Side-chain swaps in a minibinder against a ferritin-like protein

The target was a DNA-binding ferritin-like protein (oxidative damage protectant) from Spirochaetaceae, or possibly one domain of it: MDIGLENKETAAVAKALNQYLADLRTLHAKVQNYHWNLIGASFFTLHEKYEEFYDFLAEQIDEVAERVLSLGQRPLASLKDFLATTKVAEAPSTPINGPDSAKSVLADFEYIIKLLRESIEVAEDNSDPGTADMLTASIETYEKNSWMLRAYLAQ

The starting design was a minibinder of 66 residues: SFEKKYPNTPEGRRAFAALARRVDRLYDLAIGQARAEEGEAAAERLRQEQEESRREFARMERRLFQ

The site centred on two helical target residues, Phe43 and Phe44, followed by the polar His47, Glu48 and Glu51. It also took in the target's Trp36 and Asn37, a loop from Leu38 to Ala41, and the loop residues Thr94 and Pro95. All structures and outcomes here were computed predictions, untested by experiment. Each variant was made from the best design so far, the incumbent, and compared with it.

The first variant combined Leu19Asn and Leu29Tyr in the binder's first helix, where the leucines had rested on the target's Phe43 and Pro95, respectively. With both swaps in place, the target was predicted to be engaged less well than by the incumbent. Tyr29 reached the target's Thr94 as well as Pro95, but Asn19 only grazed Phe43 and His47, and the binder's Phe16 left target Phe44. New hydrogen bonds elsewhere apparently did not repay the lost packing.

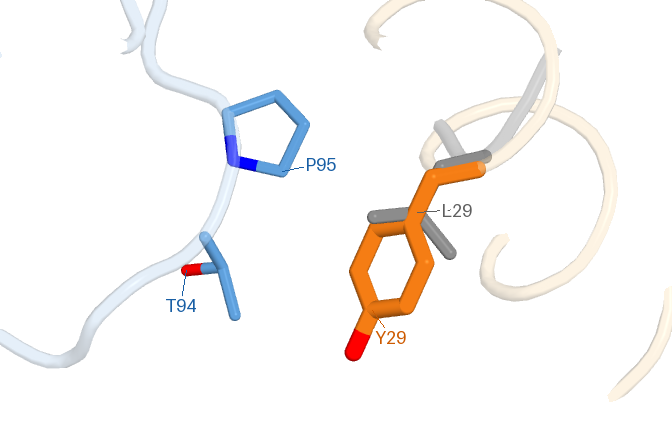
Leu29Tyr beside target Thr94 and Pro95, with the old side chain gray, the new one orange and the target's residues blue. In every panel, a dashed line is a polar contact in that particular model; the discussion ignores those that don't recur across predictions.

Next came Leu26Met and Phe57Leu. Leu26 had lain against the target's Asn37, Ile39 and Pro95, and Phe57, in the second helix, against Phe43 and Phe44. The pair seemed to leave predicted affinity far lower. No reliable bound arrangement emerged. Both swaps kept a hydrophobic side chain, which suggested that shape mattered at one or both positions.

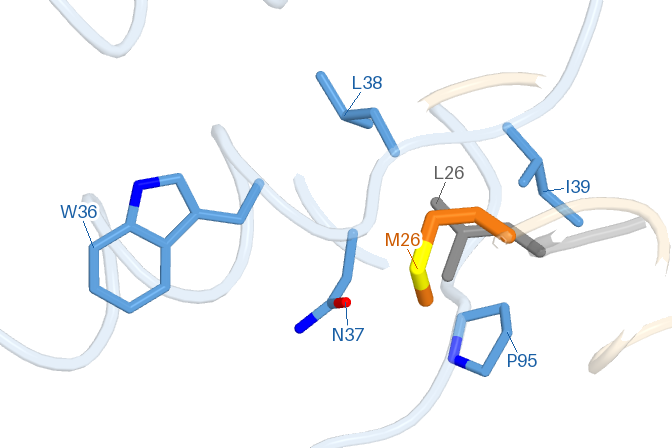
Leu26Met with target Trp36, Asn37, Leu38, Ile39 and Pro95.

Tyr6His changed a binder loop residue with no lasting target contact, while Val23Ile enlarged a first-helix residue lying on target Phe43. When these were introduced, the modelled complex was weaker. Ile23 still met Phe43, but the binder's Phe16 lost target Phe44. The extra bulk may have shifted the helix, though the loop swap could also have contributed.

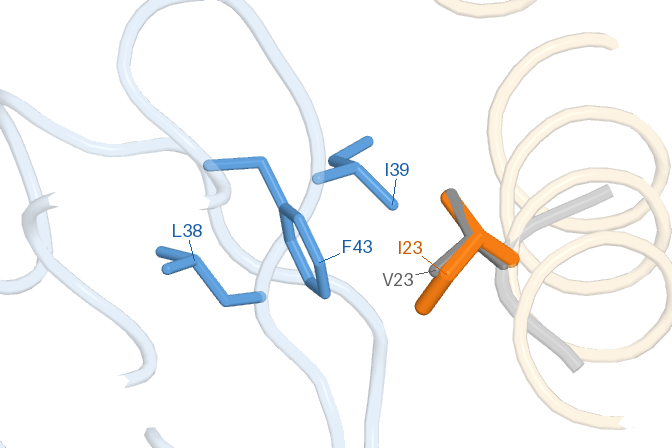
Val23Ile with target Leu38, Ile39 and Phe43.

Leu19Lys and Leu29Val replaced the leucines facing target Phe43 and Pro95. Upon these swaps, the complex was predicted to form about as readily, and the incumbent stayed. Val29 kept its contact, while Lys19 lay along the target's Phe43 and His47 and hydrogen-bonded to the histidine. Lysine's long hydrocarbon stem can probably stand in for leucine in a way that the short, polar asparagine cannot.

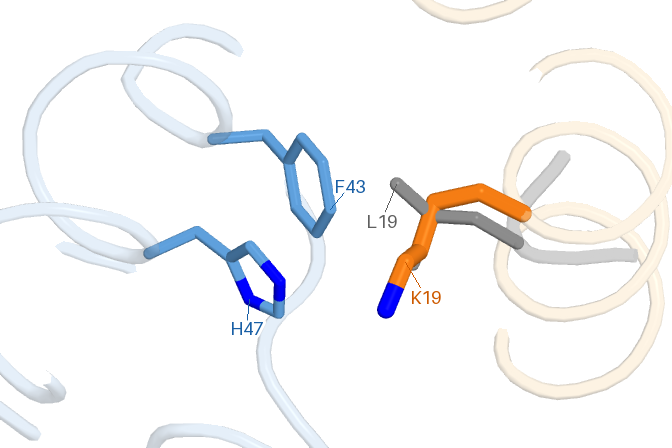
Leu19Lys with target Phe43 and His47.

Tyr27Glu altered a first-helix residue that had leaned on target Ile39 and hydrogen-bonded to the backbone of Gly40. With glutamate in place, predicted engagement was far poorer than the incumbent's. The binder could not be placed with any certainty. The likely cost was trading a broad ring for a negative charge next to a hydrophobic side chain.

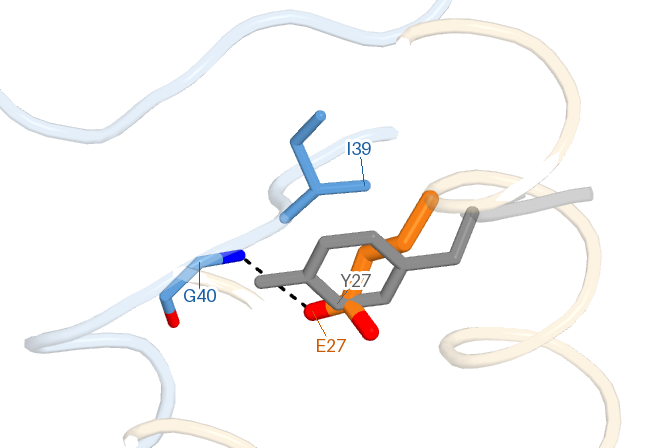
Tyr27Glu with target Ile39 and Gly40.

Tyr27Phe removed only the hydroxyl from the same residue beside target Ile39 and Gly40. This appeared to leave computed affinity about where it was, and the swap was not kept. Phe27 sat against both target residues without the hydrogen bond. Taken with the glutamate result, this implied that the ring did most of the work.

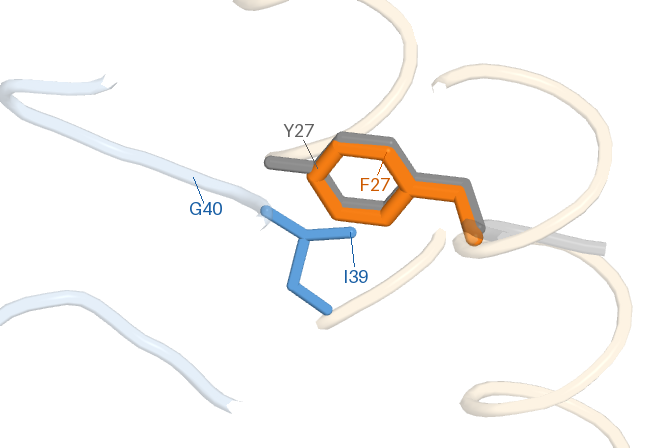
Tyr27Phe with target Ile39 and Gly40.

Gln33Ser shortened a first-helix residue that had skimmed target Thr94 and Pro95, and Phe57Tyr added a hydroxyl to the ring lying on target Phe43 and Phe44. When both were introduced, the predicted complex was much weaker. There was no dependable structure to inspect, but burying a hydroxyl without a partner is costly and may have been the trouble.

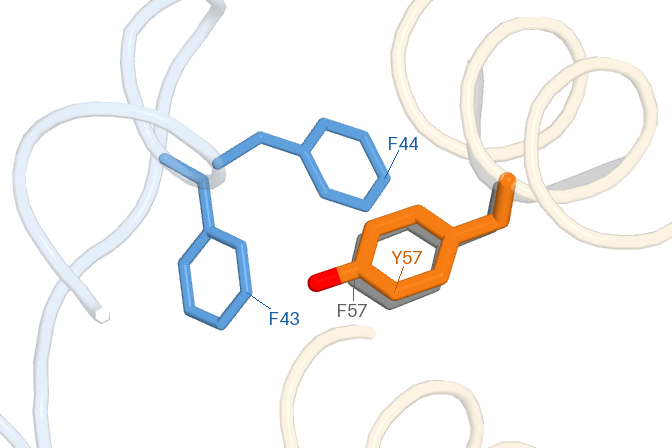
Phe57Tyr with target Phe43 and Phe44.

Phe57Tyr was then paired with Phe2Tyr, at a binder loop position that had also touched target Phe44. Upon these swaps, the complex was expected to form far less readily. Again no trustworthy binding mode appeared. The shared Phe57Tyr became the natural suspect, although it was never tested alone.

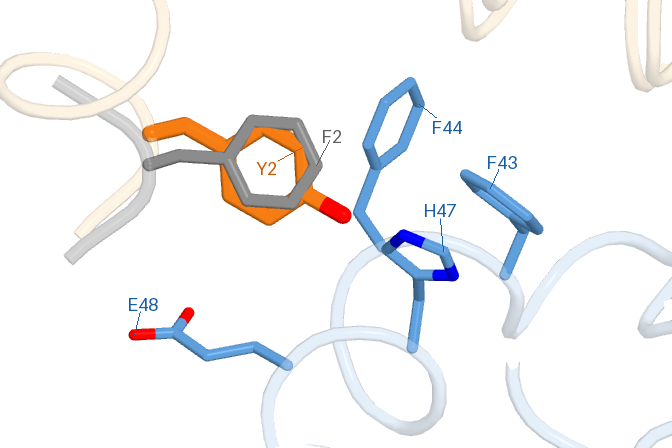
Phe2Tyr with target Phe43, Phe44, His47 and Glu48.

Another variant carried Lys5Asn and Arg22Val. Lys5, in the binder's opening loop, had formed a salt bridge with target Glu51, and Arg22, in the first helix, had brushed target Trp36 and His47. With the pair in place, modelled engagement fell below the incumbent's. Asn5 hydrogen-bonded to Glu51, and Val22 made no persistent contact. A neutral amide may have been a poor substitute for a charge, though the loss of the arginine could also have mattered.

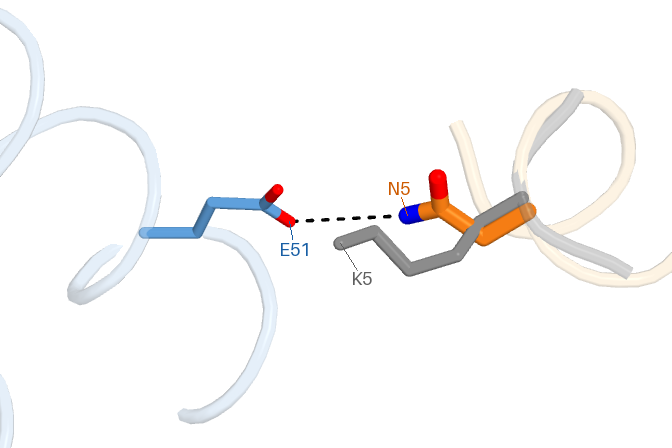
Lys5Asn with target Glu51.

Phe57Met and Met60Leu both lay in the second helix, where Phe57 had covered target Phe43 and Phe44, and Met60 had met Phe44. Together they seemed to leave predicted affinity much lower. The binder found no well-defined position. Leucine, tyrosine and methionine at binder position 57 had now all accompanied large losses, pointing to a need for phenylalanine, though always with a second swap present.

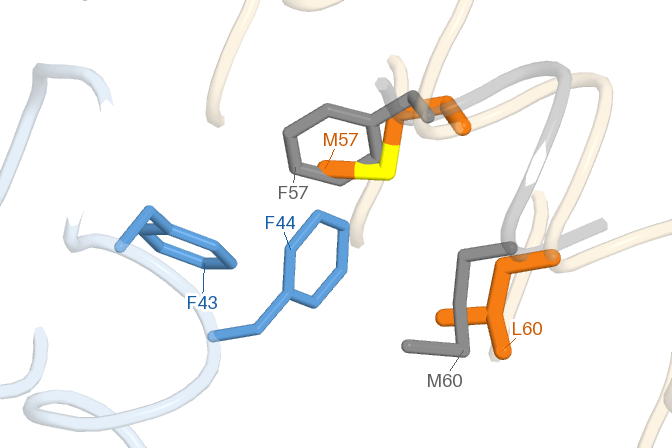
Phe57Met and Met60Leu with target Phe43 and Phe44.

Phe2Trp enlarged the binder's loop ring that had rested on target Phe44. When it was introduced, the modelled complex was tighter, and this variant became the incumbent. Trp2 kept that contact, extended to target His47 and hydrogen-bonded to the backbone of Phe44. Tryptophan offers a wider face than phenylalanine and an NH donor, and both probably helped.

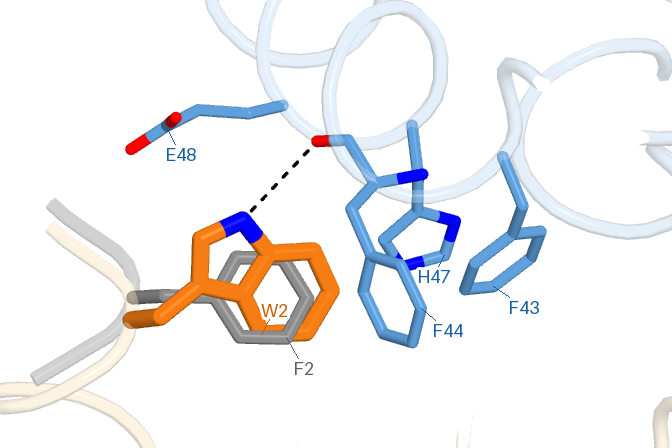
Phe2Trp with target Phe43, Phe44, His47 and Glu48.

On this background, Tyr27Phe was combined with Met60Leu, changing the binder's contacts with the target's Ile39 and Gly40 and with its Phe44, respectively. Upon these swaps, the complex was predicted to form less readily. Phe27 still met Ile39 and Leu60 still met Phe44, which gained the binder's Glu56 as a neighbour but lost its Phe16. Because Tyr27Phe alone had been neutral earlier, the branched leucine was the likelier cause.

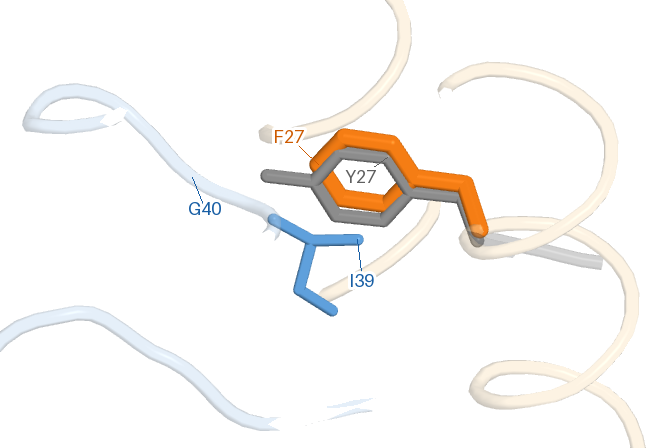
Tyr27Phe with target Ile39 and Gly40.

Leu29Ile came together with Glu56Arg. Leu29 had sat on target Pro95, while Glu56, in the second helix, had made only glancing contact with target Gly40, Ala41 and Phe44. With both in place, the target was predicted to be engaged better than by the incumbent, and both were carried forward. Ile29 stayed on Pro95, and Arg56 lay against Ala41 and hydrogen-bonded to the Gly40 backbone. Arginine can donate to a backbone carbonyl, as a charged glutamate cannot, which offered a plausible reason, but neither swap was isolated.

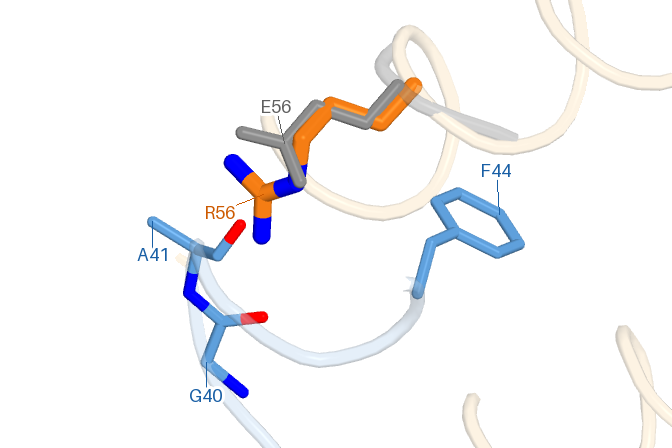
Glu56Arg with target Gly40, Ala41 and Phe44.

Phe16Tyr and Met60Leu changed one residue on each binder helix, both of which had touched target Phe44. They appeared to leave computed affinity lower. Leu60 held its contact, but Tyr16 scarcely reached the target ring. The binder's Trp2 gained a hydrogen bond to target Glu48 and its Arg56 settled against Phe44, seemingly too little to offset a poorer fit at position 16, 60 or both.

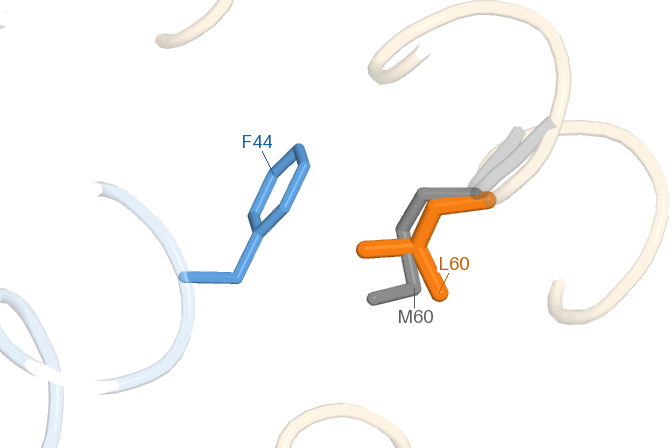
Met60Leu with target Phe44.

Met60Phe put a ring in place of the flexible chain on target Phe44. When it was introduced, the predicted complex was about as tight, so methionine stayed. Phe60 also lay on Phe44, while a hydrogen bond from the binder's Ser1 backbone to target Glu48 disappeared. The position seemed to accept a flexible or flat hydrophobic group, whereas leucine had appeared only in variants that lost ground.

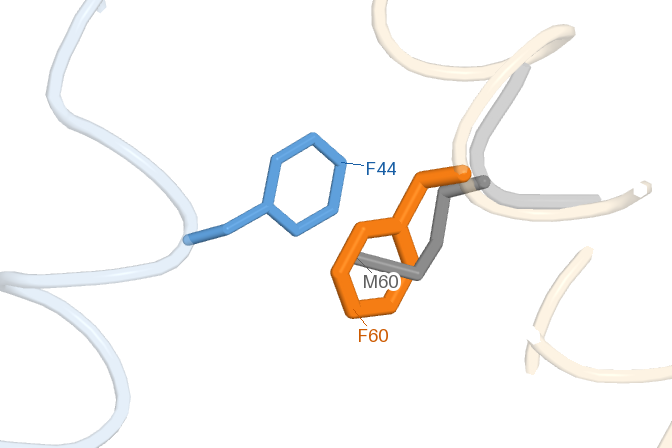
Met60Phe with target Phe44.

Phe16Asp and Arg22Lys altered first-helix residues that had, respectively, pressed on target Phe44 and grazed target Trp36. Upon these swaps, the complex was expected to form far less readily. Neither new residue held a contact. The binder's Trp2 lost its hydrogen bond to the Phe44 backbone, although it picked up target Phe43, and binder Leu19 reached target His47. Replacing a ring with a small charged group probably cost more than the conservative swap at position 22.

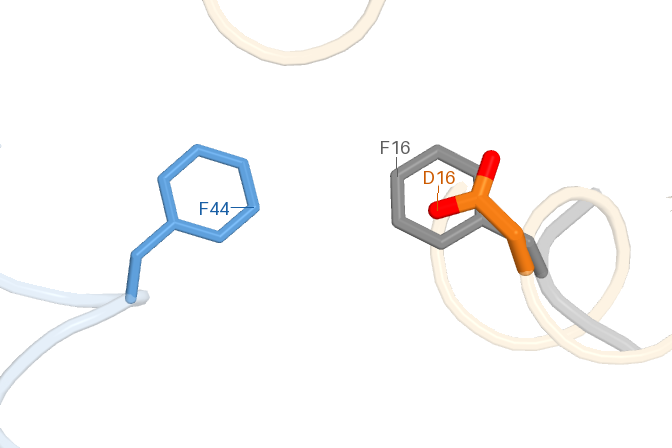
Phe16Asp with target Phe44.

Tyr27Phe was also tried alone on the current incumbent, whose tyrosine still touched target Ile39 and bonded to the Gly40 backbone. With it in place, predicted engagement roughly matched the incumbent's, and tyrosine was retained. Phe27 kept the Ile39 contact, again suggesting that the hydroxyl was dispensable.

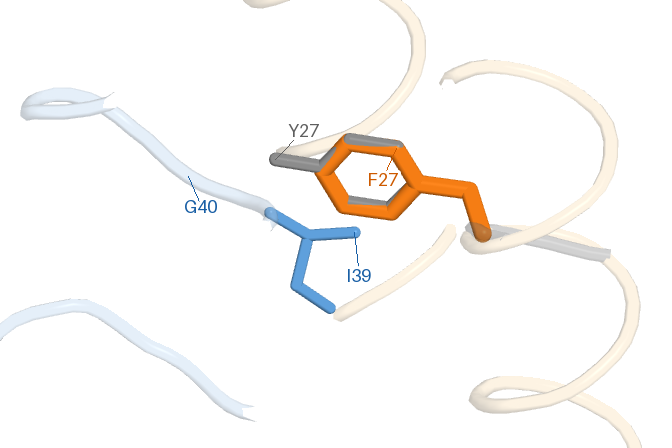
Tyr27Phe with target Ile39 and Gly40.

The best design overall carried Phe2Trp, Leu29Ile and Glu56Arg, and was predicted to bind far better than the start, with a confidently modelled interface: SWEKKYPNTPEGRRAFAALARRVDRLYDIAIGQARAEEGEAAAERLRQEQEESRRRFARMERRLFQ

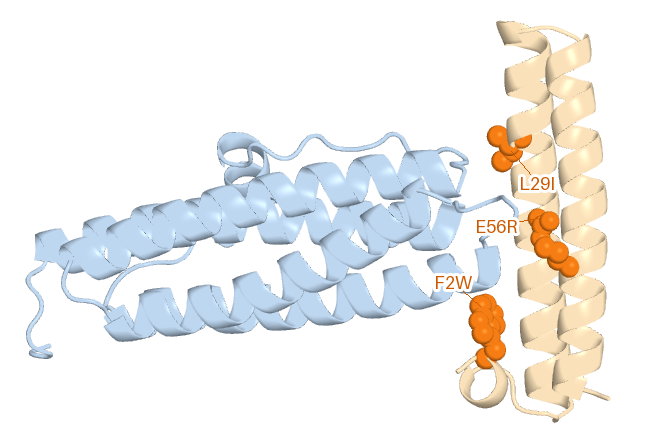
The whole final complex, with the target pale blue, the binder pale orange and the side chains that differ from the start as orange spheres.

Above all, the predictions favored a close hydrophobic fit around the target's Phe43 and Phe44. On the binder, that meant tryptophan at position 2, phenylalanine at 16 and 57, valine at 23, leucine or the long stem of lysine at 19, and methionine or phenylalanine at 60. Every variant that loosened the contact between binder position 16 and target Phe44 fared worse. Along the target's Ile39 and Pro95, the predictions favored leucine at binder position 26, an aromatic ring at 27 and an aliphatic residue at 29, with Ala30 alongside.

Polar contacts completed the best model: the binder's Lys5 paired with target Glu51, its Arg56 with the Gly40 backbone, its Gln33 with Thr94 and its Ser1 backbone with Glu48. The predictions argued against acidic residues at binder positions 16 and 27, any of the replacements tried at 57, asparagine at 19 and leucine at 60. Of those warnings, only the one against glutamate at 27 rested on a single swap, and the others were inferred from pairs.